# Changes to a minibinder against pre-mRNA cleavage factor Im

The target was the 25 kDa subunit of pre-mRNA cleavage factor Im from Poaceae.

Target sequence: MGLEMEAAAAPAPAAAGEQGLEIYPLSRYYFGAKDAAGAPRGVETAADRALRLKANFAAHGLRTSVHGVLLVELFGHPHVLLLQVRNSSFVLPGGRLRPGEEELQGLKRKLSSKLSILDESEGDAEDEDEDDWQVGECIGMWWRSEFEAIPFPYMPPNFRMPKECIKLFLIRLPMSRQFIVPRNMKLLAVPLSQIHNNAQVYGPVISGIPNLLSKFALNVISD

Starting binder sequence: MSLNERVIKALERLAEEAGEGAKIAVNSYPFYAPLIKIDEKYVEEVERAKTAEEALKVVKSYLQ

Here is the predicted structure of the unmutated complex.
């Protein structure tokens, strides 16, 4: 009685060319807040930042940042979840990998840090109960040829030693879950139609997301 | 105050007392306002809502 039927020799089971992506209503999710870690600090000068970035690169090489693309339905349209700290620019949930850290492990760590309760294991020898994020494929990569330069969706042609790689991963959300966001951050749902062709507001990475999603069959579920 | 501003004010007032999900939804309203034929009937329906969830349901009903 298995549902696992032997596949007929379908010439293109993905002849529609699409991977299905279920997008559930925002109203099915639960939201809470948690205290932010660390205290804000005085402004680092531009010179100090430049020295820090150069030192980090010299010590660890290419900086890799990993981010999740999380989608919800609102008003019949897909929206991407973004974070904003105070009045800063928008960012996707995620962040920098630690030196030597694997991408999947680092992404789950950063997603939980920004969007989940970080429970210390109460059962001691239990697994660290990281949220079981369903990380999909890497859907896009950008590179910076120089520290804090505009990221390009290809290897920079005029510099052989890129300073940062930014990778976006699709996150397949369950039908419902809880999101716990640090109080110093604001969680936003922004329609894909608004970020498309809107790098002035969202930057080149976020504004590139709609193109990256064109290979998926978006199944937008409304209640 | 314009009709659109009345809707936004009503939604923001209701969102102050709402859970975070409703606040996130209200923050997205300006992206959809241009798709609605905003008239007095619509505005009054939004203003009569008692909760952010009721108001958002009115908005959804006008978006087809």
């Amino acid at each position: 009685m298995g549902l696992e039927m032997e596949a007929a020799a379908a010439p293109a089971p993905a002849a529609a060319g699409e991977q299905g992506l279920e997008i559930y209503p925002l109203s099915r999710y639960y939201f809470g807040a948690k205290d932010a870690a660390g205290a804000p600090r005085g402004v680092e000068t531009a010179a100090d930042r430049a020295l820090r970035l150069k030192a980090n690169f010299a010590a660890h090489g290419l900086r890799t940042s990993v981010h999740g693309v999380l989608l919800v339905e609102l008003f019949g349209h897909p929206h991407v979840l973004l974070l904003q700290v105070r009045n800063s620019s928008f960012v996707l949930p995620g962040g920098r990998l630690r030196p030597g850290e694997e991408e999947l492990q680092g992404l789950k760590r950063k997603l939980s840090s920004k969007l989940s309760i970080l429970d210390e294991s109460e059962g001691d020898a239990e697994d660290e109960d990281e949220d079981d994020w369903q990380v999909g494929e890497c859907i896009g990569m950008w590179w910076r040829s120089e520290f804090e330069a505009i990221p390009f969706p290809y290897m920079p042609p005029n510099f052989r030693m890129p300073k940062e790689c930014i990778k976006l991963f699709l996150i397949r959300l369950p039908m419902s879950r809880q999101f716990i966001v640090p109080r110093n951050m604001k969680l936003l749902a922004v329609p894909l139609s608004q970020i498309h062709n809107n790098a002035q507001v969202y930057g080149p990475v976020i504004s590139g997301i709609p193109n990256l999603l064109s290979k998926f069959a978006l199944n937008v579920i409304s209640d | 105050m314009s009709l659109n501003e009345r809707v936004i004010k009503a939604l923001e007032r209701l969102a102050e007392e709402a859970g975070e999900g409703a606040k996130i939804a209200v923050n997205s309203y300006p992206f959809y306002a241009p798709l609605i034929k905003i008239d007095e009937k619509y505005v009054e329906e939004v203003e009569r809502a008692k909760t952010a969830e009721e108001a958002l349901k009115v908005v959804k009903s006008y978006l087809q």

All structures and binding effects described here were predicted by computation, and none was measured.

Step 1. The starting design, serving as the first reference, received S28Y and Y32N. Binder S28 had hydrogen-bonded to the backbone of target A189, while Y32 lay against target F75, H77, H79 and P191 and hydrogen-bonded to H79. The changes left a far weaker predicted binder, with no reliable placement on the target. Position 28 was probably overcrowded, position 32 underfilled, or both.

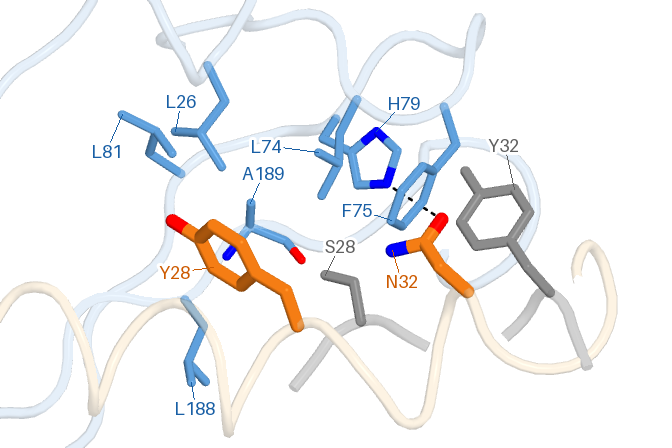
Y32N and S28Y, with old side chains in gray, new ones in orange and target residues, including F75, H79 and A189, in blue. These views use one predicted model apiece and draw its polar contacts as dashes; a bond that most other predictions lack is treated as absent in the text.

Step 2. E20L and N27Q replaced a glutamate resting on target F31 and an asparagine grazing target K186. The modelled complex held about as tightly as the reference, which was kept. L20 still met target F31, and Q27 only brushed target K186, L187 and L188, suggesting that little had been gained or lost.

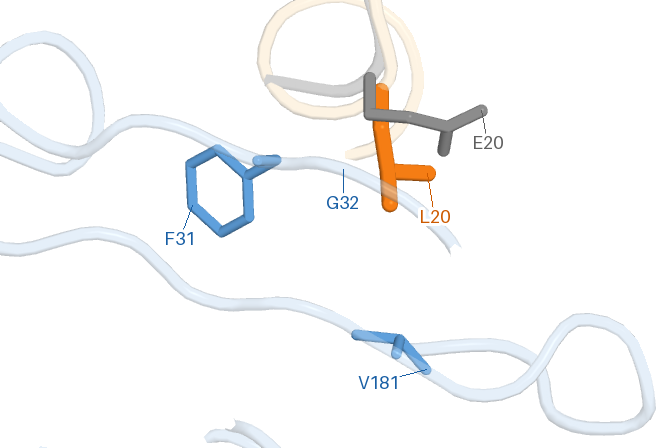
E20L beside target F31, G32 and V181.

Step 3. S28T and K60Y altered two hydrogen-bonding residues: S28 had reached the target backbone at A189, and K60 at D223, while also touching target F75. The interface was predicted to bind far worse. T28 kept its bond, whereas Y60 kept only the F75 contact. The missing bond or crowding by threonine's extra methyl group could have been responsible.

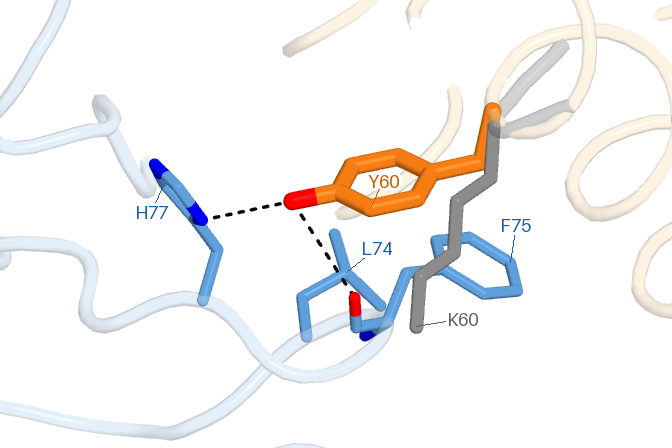
K60Y near target L74, F75 and H77, with the old binder laid onto the new pose.

Step 4. F31V shrank the binder's ring against target V190, P191 and Q194, and L63W enlarged a leucine on target F75. Carrying both, the binder formed a weaker predicted interaction. V31 retained its partners and W63 added target H77 and P191, but neighbors shifted. Binder I24 traded target A189 for L188, and Y32 exchanged target H77 and its H79 hydrogen bond for L74 and a backbone bond to A189. This rearranged packing may have fitted less well.

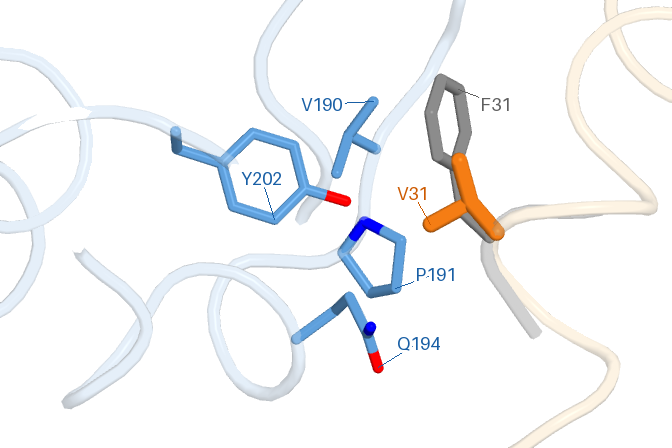
F31V near target V190, P191 and Q194, with the old binder superimposed on the new pose.

Step 5. E20P and I24D changed the glutamate on target F31 and an isoleucine nestled among target L26, F31, L187 and A189. Once they were introduced, the computed interaction weakened sharply, and no dependable pose emerged. Burying a charge among hydrophobic residues is costly and proline can disrupt a helix, so either change might have sufficed.

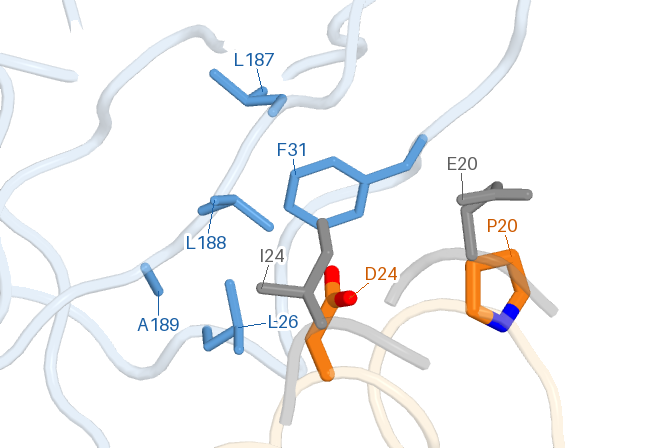
I24D and E20P with target L26, F31, L187 and A189.

Step 6. E20F placed a ring where glutamate had met target F31, while F31S removed the binder's own ring from target V190, P191 and Q194. Predicted binding was severely impaired, leaving the binder's position uncertain. Serine probably covered too little of that largely nonpolar patch, although its effect was not separated from that of E20F.

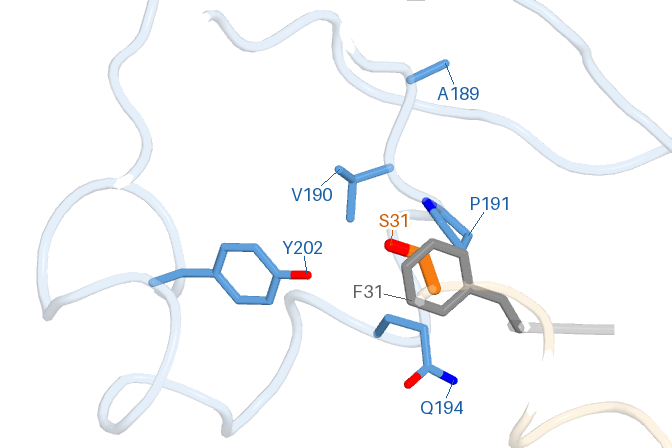
Binder F31S beside target V190, P191 and Q194.

Step 7. E20V and F31E affected the same contacts, with target F31 and the V190 patch respectively. They left a binder expected to be weaker. V20 kept its partner, and E31 touched target F90 and V190 and hydrogen-bonded to Y202. Binder I24 lost target A189, Y32 lost target H77, and K60 lost its bond to target D223. The new polar contact apparently could not repay these losses.

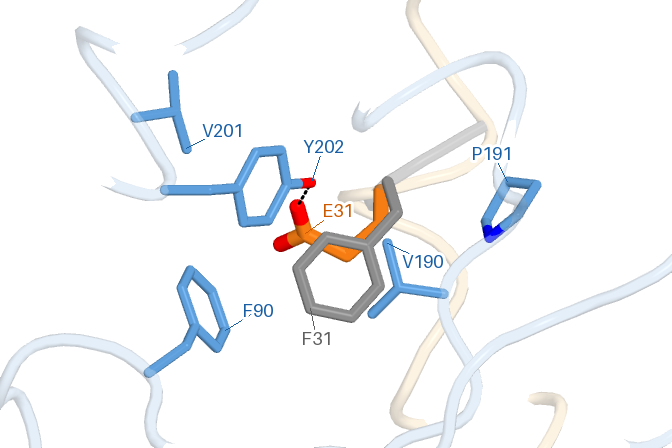
F31E with target F90, V190 and Y202, the old binder overlaid on the new pose.

Step 8. N27Q lengthened the residue grazing target K186, and L63M replaced the leucine on target F75. The modelled complex bound less tightly than the reference. Q27 settled against target L188 and M63 stayed on F75, so the contacts offered no explanation. Since N27Q had seemed harmless in step 2, the more flexible methionine was the likelier cause.

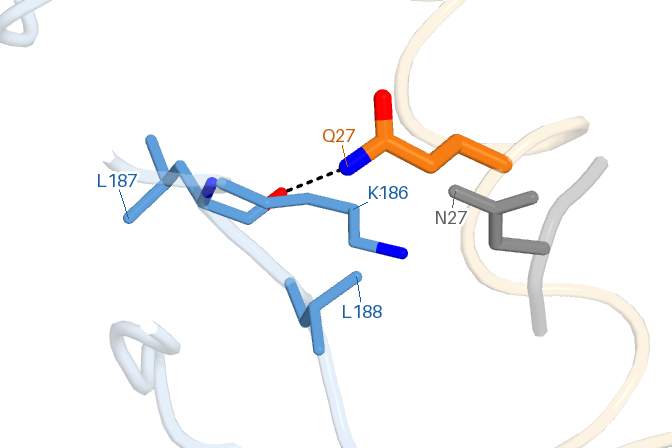
N27Q alongside target K186, L187 and L188.

Step 9. A25L enlarged an alanine touching target L74, and N27S shortened the asparagine near target K186. The interface was computed to bind far worse, and no trustworthy arrangement was found. Alanine often sits where two surfaces approach closely, so leucine may have lacked room, though N27S could also have contributed.

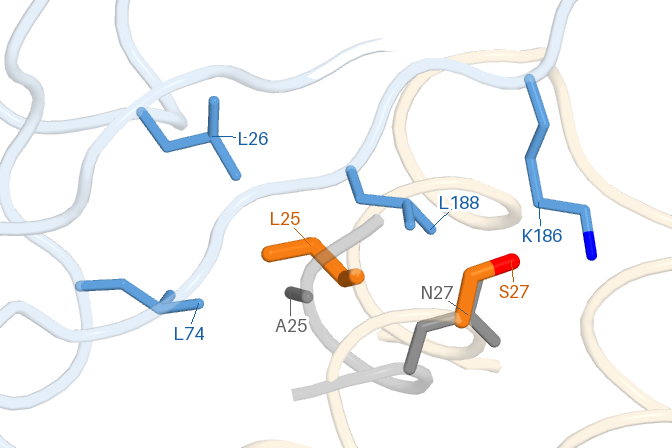
A25L and N27S with target L26, L74, K186 and L188.

Step 10. F31V was paired with L56Y, changing the ring on target V190, P191 and Q194 and a leucine on target F75. With these changes, the binder made a far weaker predicted interaction and had no well-defined pose. Valine may again have covered too little surface, while tyrosine may have crowded the binder side chains around F75.

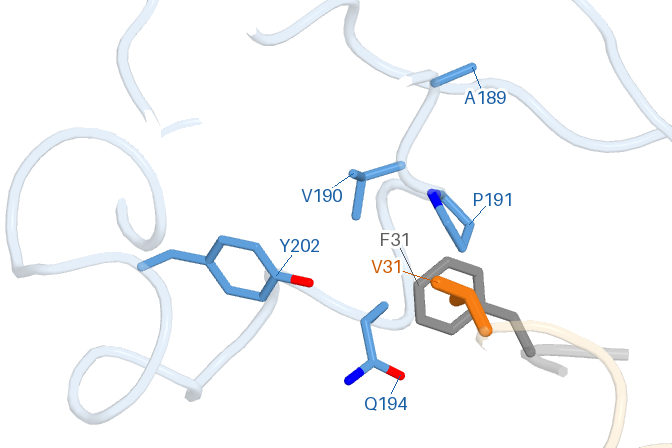
F31V beside target A189, V190, P191 and Q194.

Step 11. E20D shortened the side chain on target F31, and F31W enlarged the binder's ring on target V190, P191 and Q194. With both in place, the modelled interaction weakened. D20 kept its contact, but W31 met only P191 and Q194. Losing V190 suggested that the larger ring fitted the patch less well.

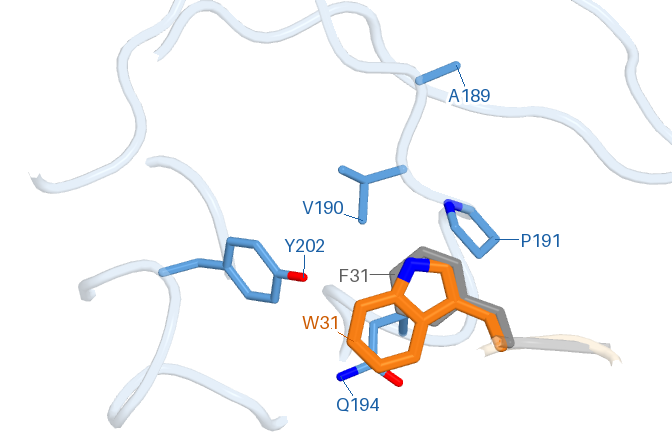
F31W with target V190, P191, Q194 and Y202.

Step 12. A25E replaced the alanine against target L74, and K60I the lysine that touched target F75 and bonded to the D223 backbone. Binding was predicted to be greatly impaired, with no credible pose. Glutamate plausibly brought too much bulk and charge to L74, and isoleucine's side chain could not donate a hydrogen bond. The starting design remained the reference.

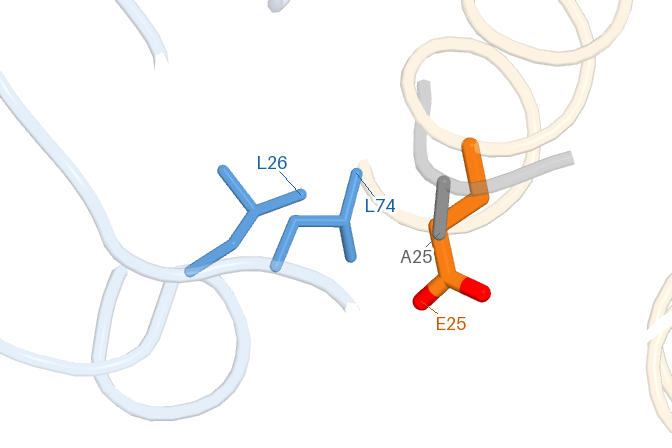
A25E near target L26 and L74.

Step 13. N27Q, near target K186, was combined with Y32F, which removed the hydroxyl from a ring touching target F75, H77, H79 and P191 and hydrogen-bonded to H79. The pair left a stronger predicted binder, which became the reference. F32 kept all those packing partners, Q27 skimmed target K186 and L188, and binder S28 switched its hydrogen bond from target A189 to H79. The ring therefore seemed more important than its hydroxyl, although neither change was tested alone.

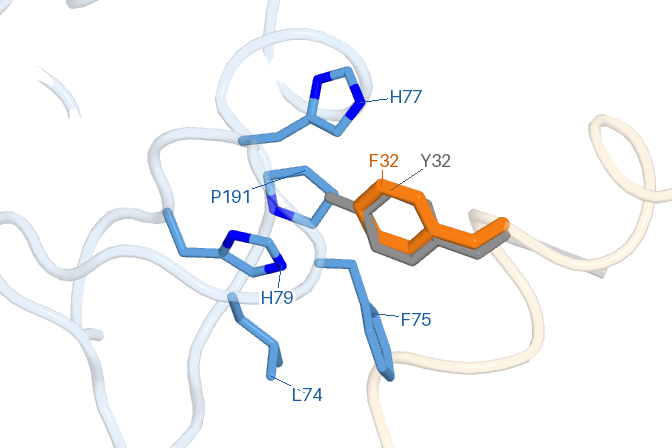
Y32F among target F75, H77, H79 and P191.

Step 14. E20L replaced the glutamate on target F31, and S28A the serine now bonded to target H79. The complex was predicted to bind more tightly than the reference, and both changes were carried forward. L20 rested on target F31, while A28 lightly touched target L74, H79 and A189. Leucine may have suited the aromatic surface, and a small, helix-favoring alanine the narrow space. E20L had brought no evident gain in step 2, but that was in a different background.

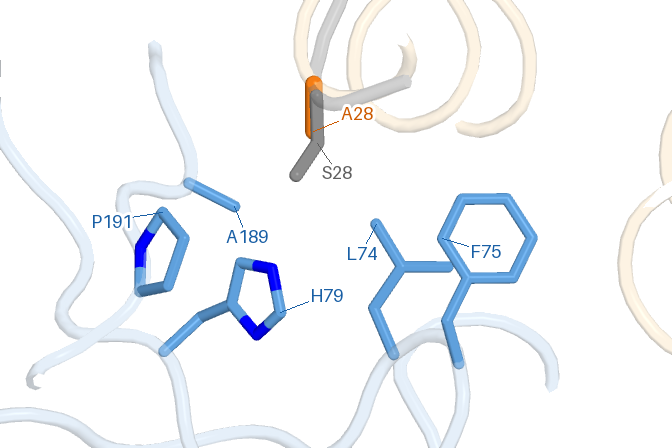
S28A with target L74, H79 and A189.

Step 15. R6E reversed a charge in the binder's first helix, which had no lasting target contact at that position, and F31Y added a hydroxyl to the ring on target V190, P191 and Q194. The modelled interface bound far worse, and its geometry was unresolved. No contacts could explain this, though the charge reversal might have disturbed the binder's own fold.

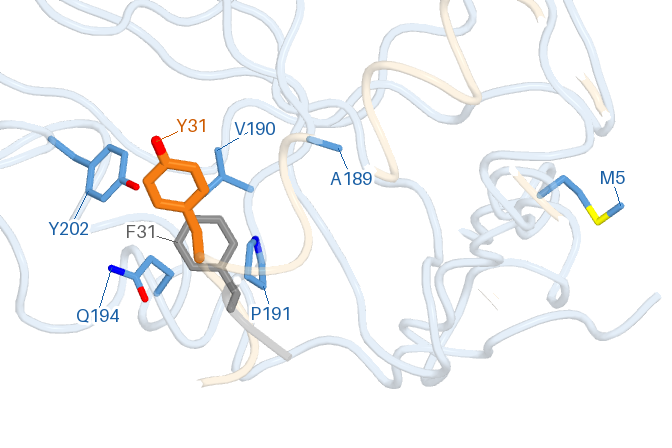
F31Y near target M5, V190, P191 and Q194.

Step 16. F31W and V59W put tryptophans in place of the ring on target V190, P191 and Q194 and a valine on target F75. Carrying them, the binder formed a far weaker computed interaction. W31 again missed V190, while W59 stayed on F75. Binder L35 gained target H77, but F32 lost target H79 and P191, suggesting that the added bulk had unseated it.

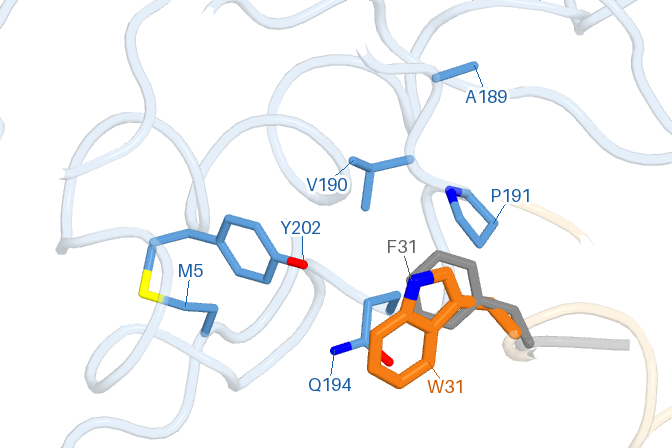
F31W beside target M5, V190, P191 and Q194.

Step 17. F31Y, at the target's V190 patch, was paired with L35Q, replacing a leucine against target M5 and E6. The predicted interaction persisted essentially unaltered, and the reference was retained. Y31 touched target P191 and Q194, and Q35 only grazed target H77. Tyrosine thus appeared tolerable, pointing toward R6E as the problem in step 15, unless L35Q had compensated here.

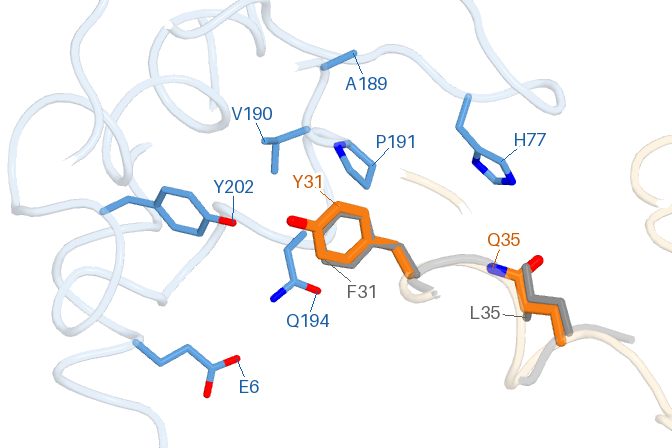
F31Y and L35Q with target E6, H77, P191 and Q194.

The best design came from step 14. It carried E20L, N27Q, S28A and Y32F, had a confidently modelled interface, and was predicted to bind far better than the start.

Final binder sequence: MSLNERVIKALERLAEEAGLGAKIAVQAYPFFAPLIKIDEKYVEEVERAKTAEEALKVVKSYLQ

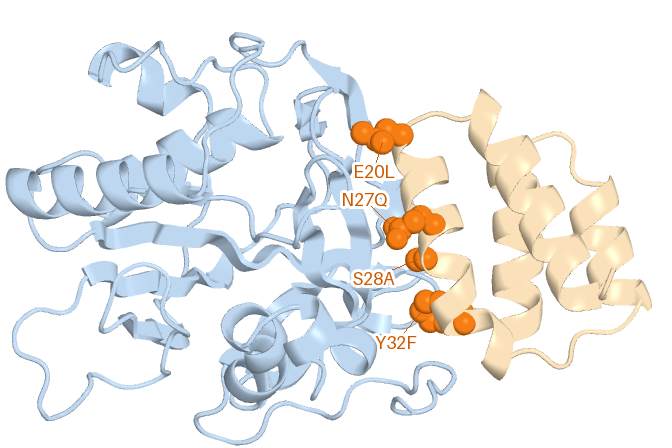
The whole final complex, with the target in pale blue, the binder in pale orange and side chains differing from the start as orange spheres.

The predictions favored a mostly hydrophobic, closely fitted face on the binder's second helix. Aliphatic L20 and I24 covered target F31, with I24 also reaching L26, L187 and A189. Alanines suited positions 25 and 28 near target L74, and Q27 lay against target L188 in the final model. Binder positions 31 and 32 favored single aromatic rings: phenylalanine, or possibly tyrosine, at 31 for the target's V190, P191 and Q194 patch, and phenylalanine at 32 for F75, H77, H79 and P191. On the fourth helix, the preferred design kept L56, V59 and L63 around target F75, with K60 hydrogen-bonded to the target's D223 backbone.

Because changes came in pairs, individual penalties remained inferences. The predictions nevertheless argued against proline at binder position 20, charge at 24, larger residues at 25 or 28, small, acidic or tryptophan side chains at 31, and loss of the ring at 32. They also discouraged bulky aromatics on the fourth helix, replacing K60 or L63, and reversing the charge of R6.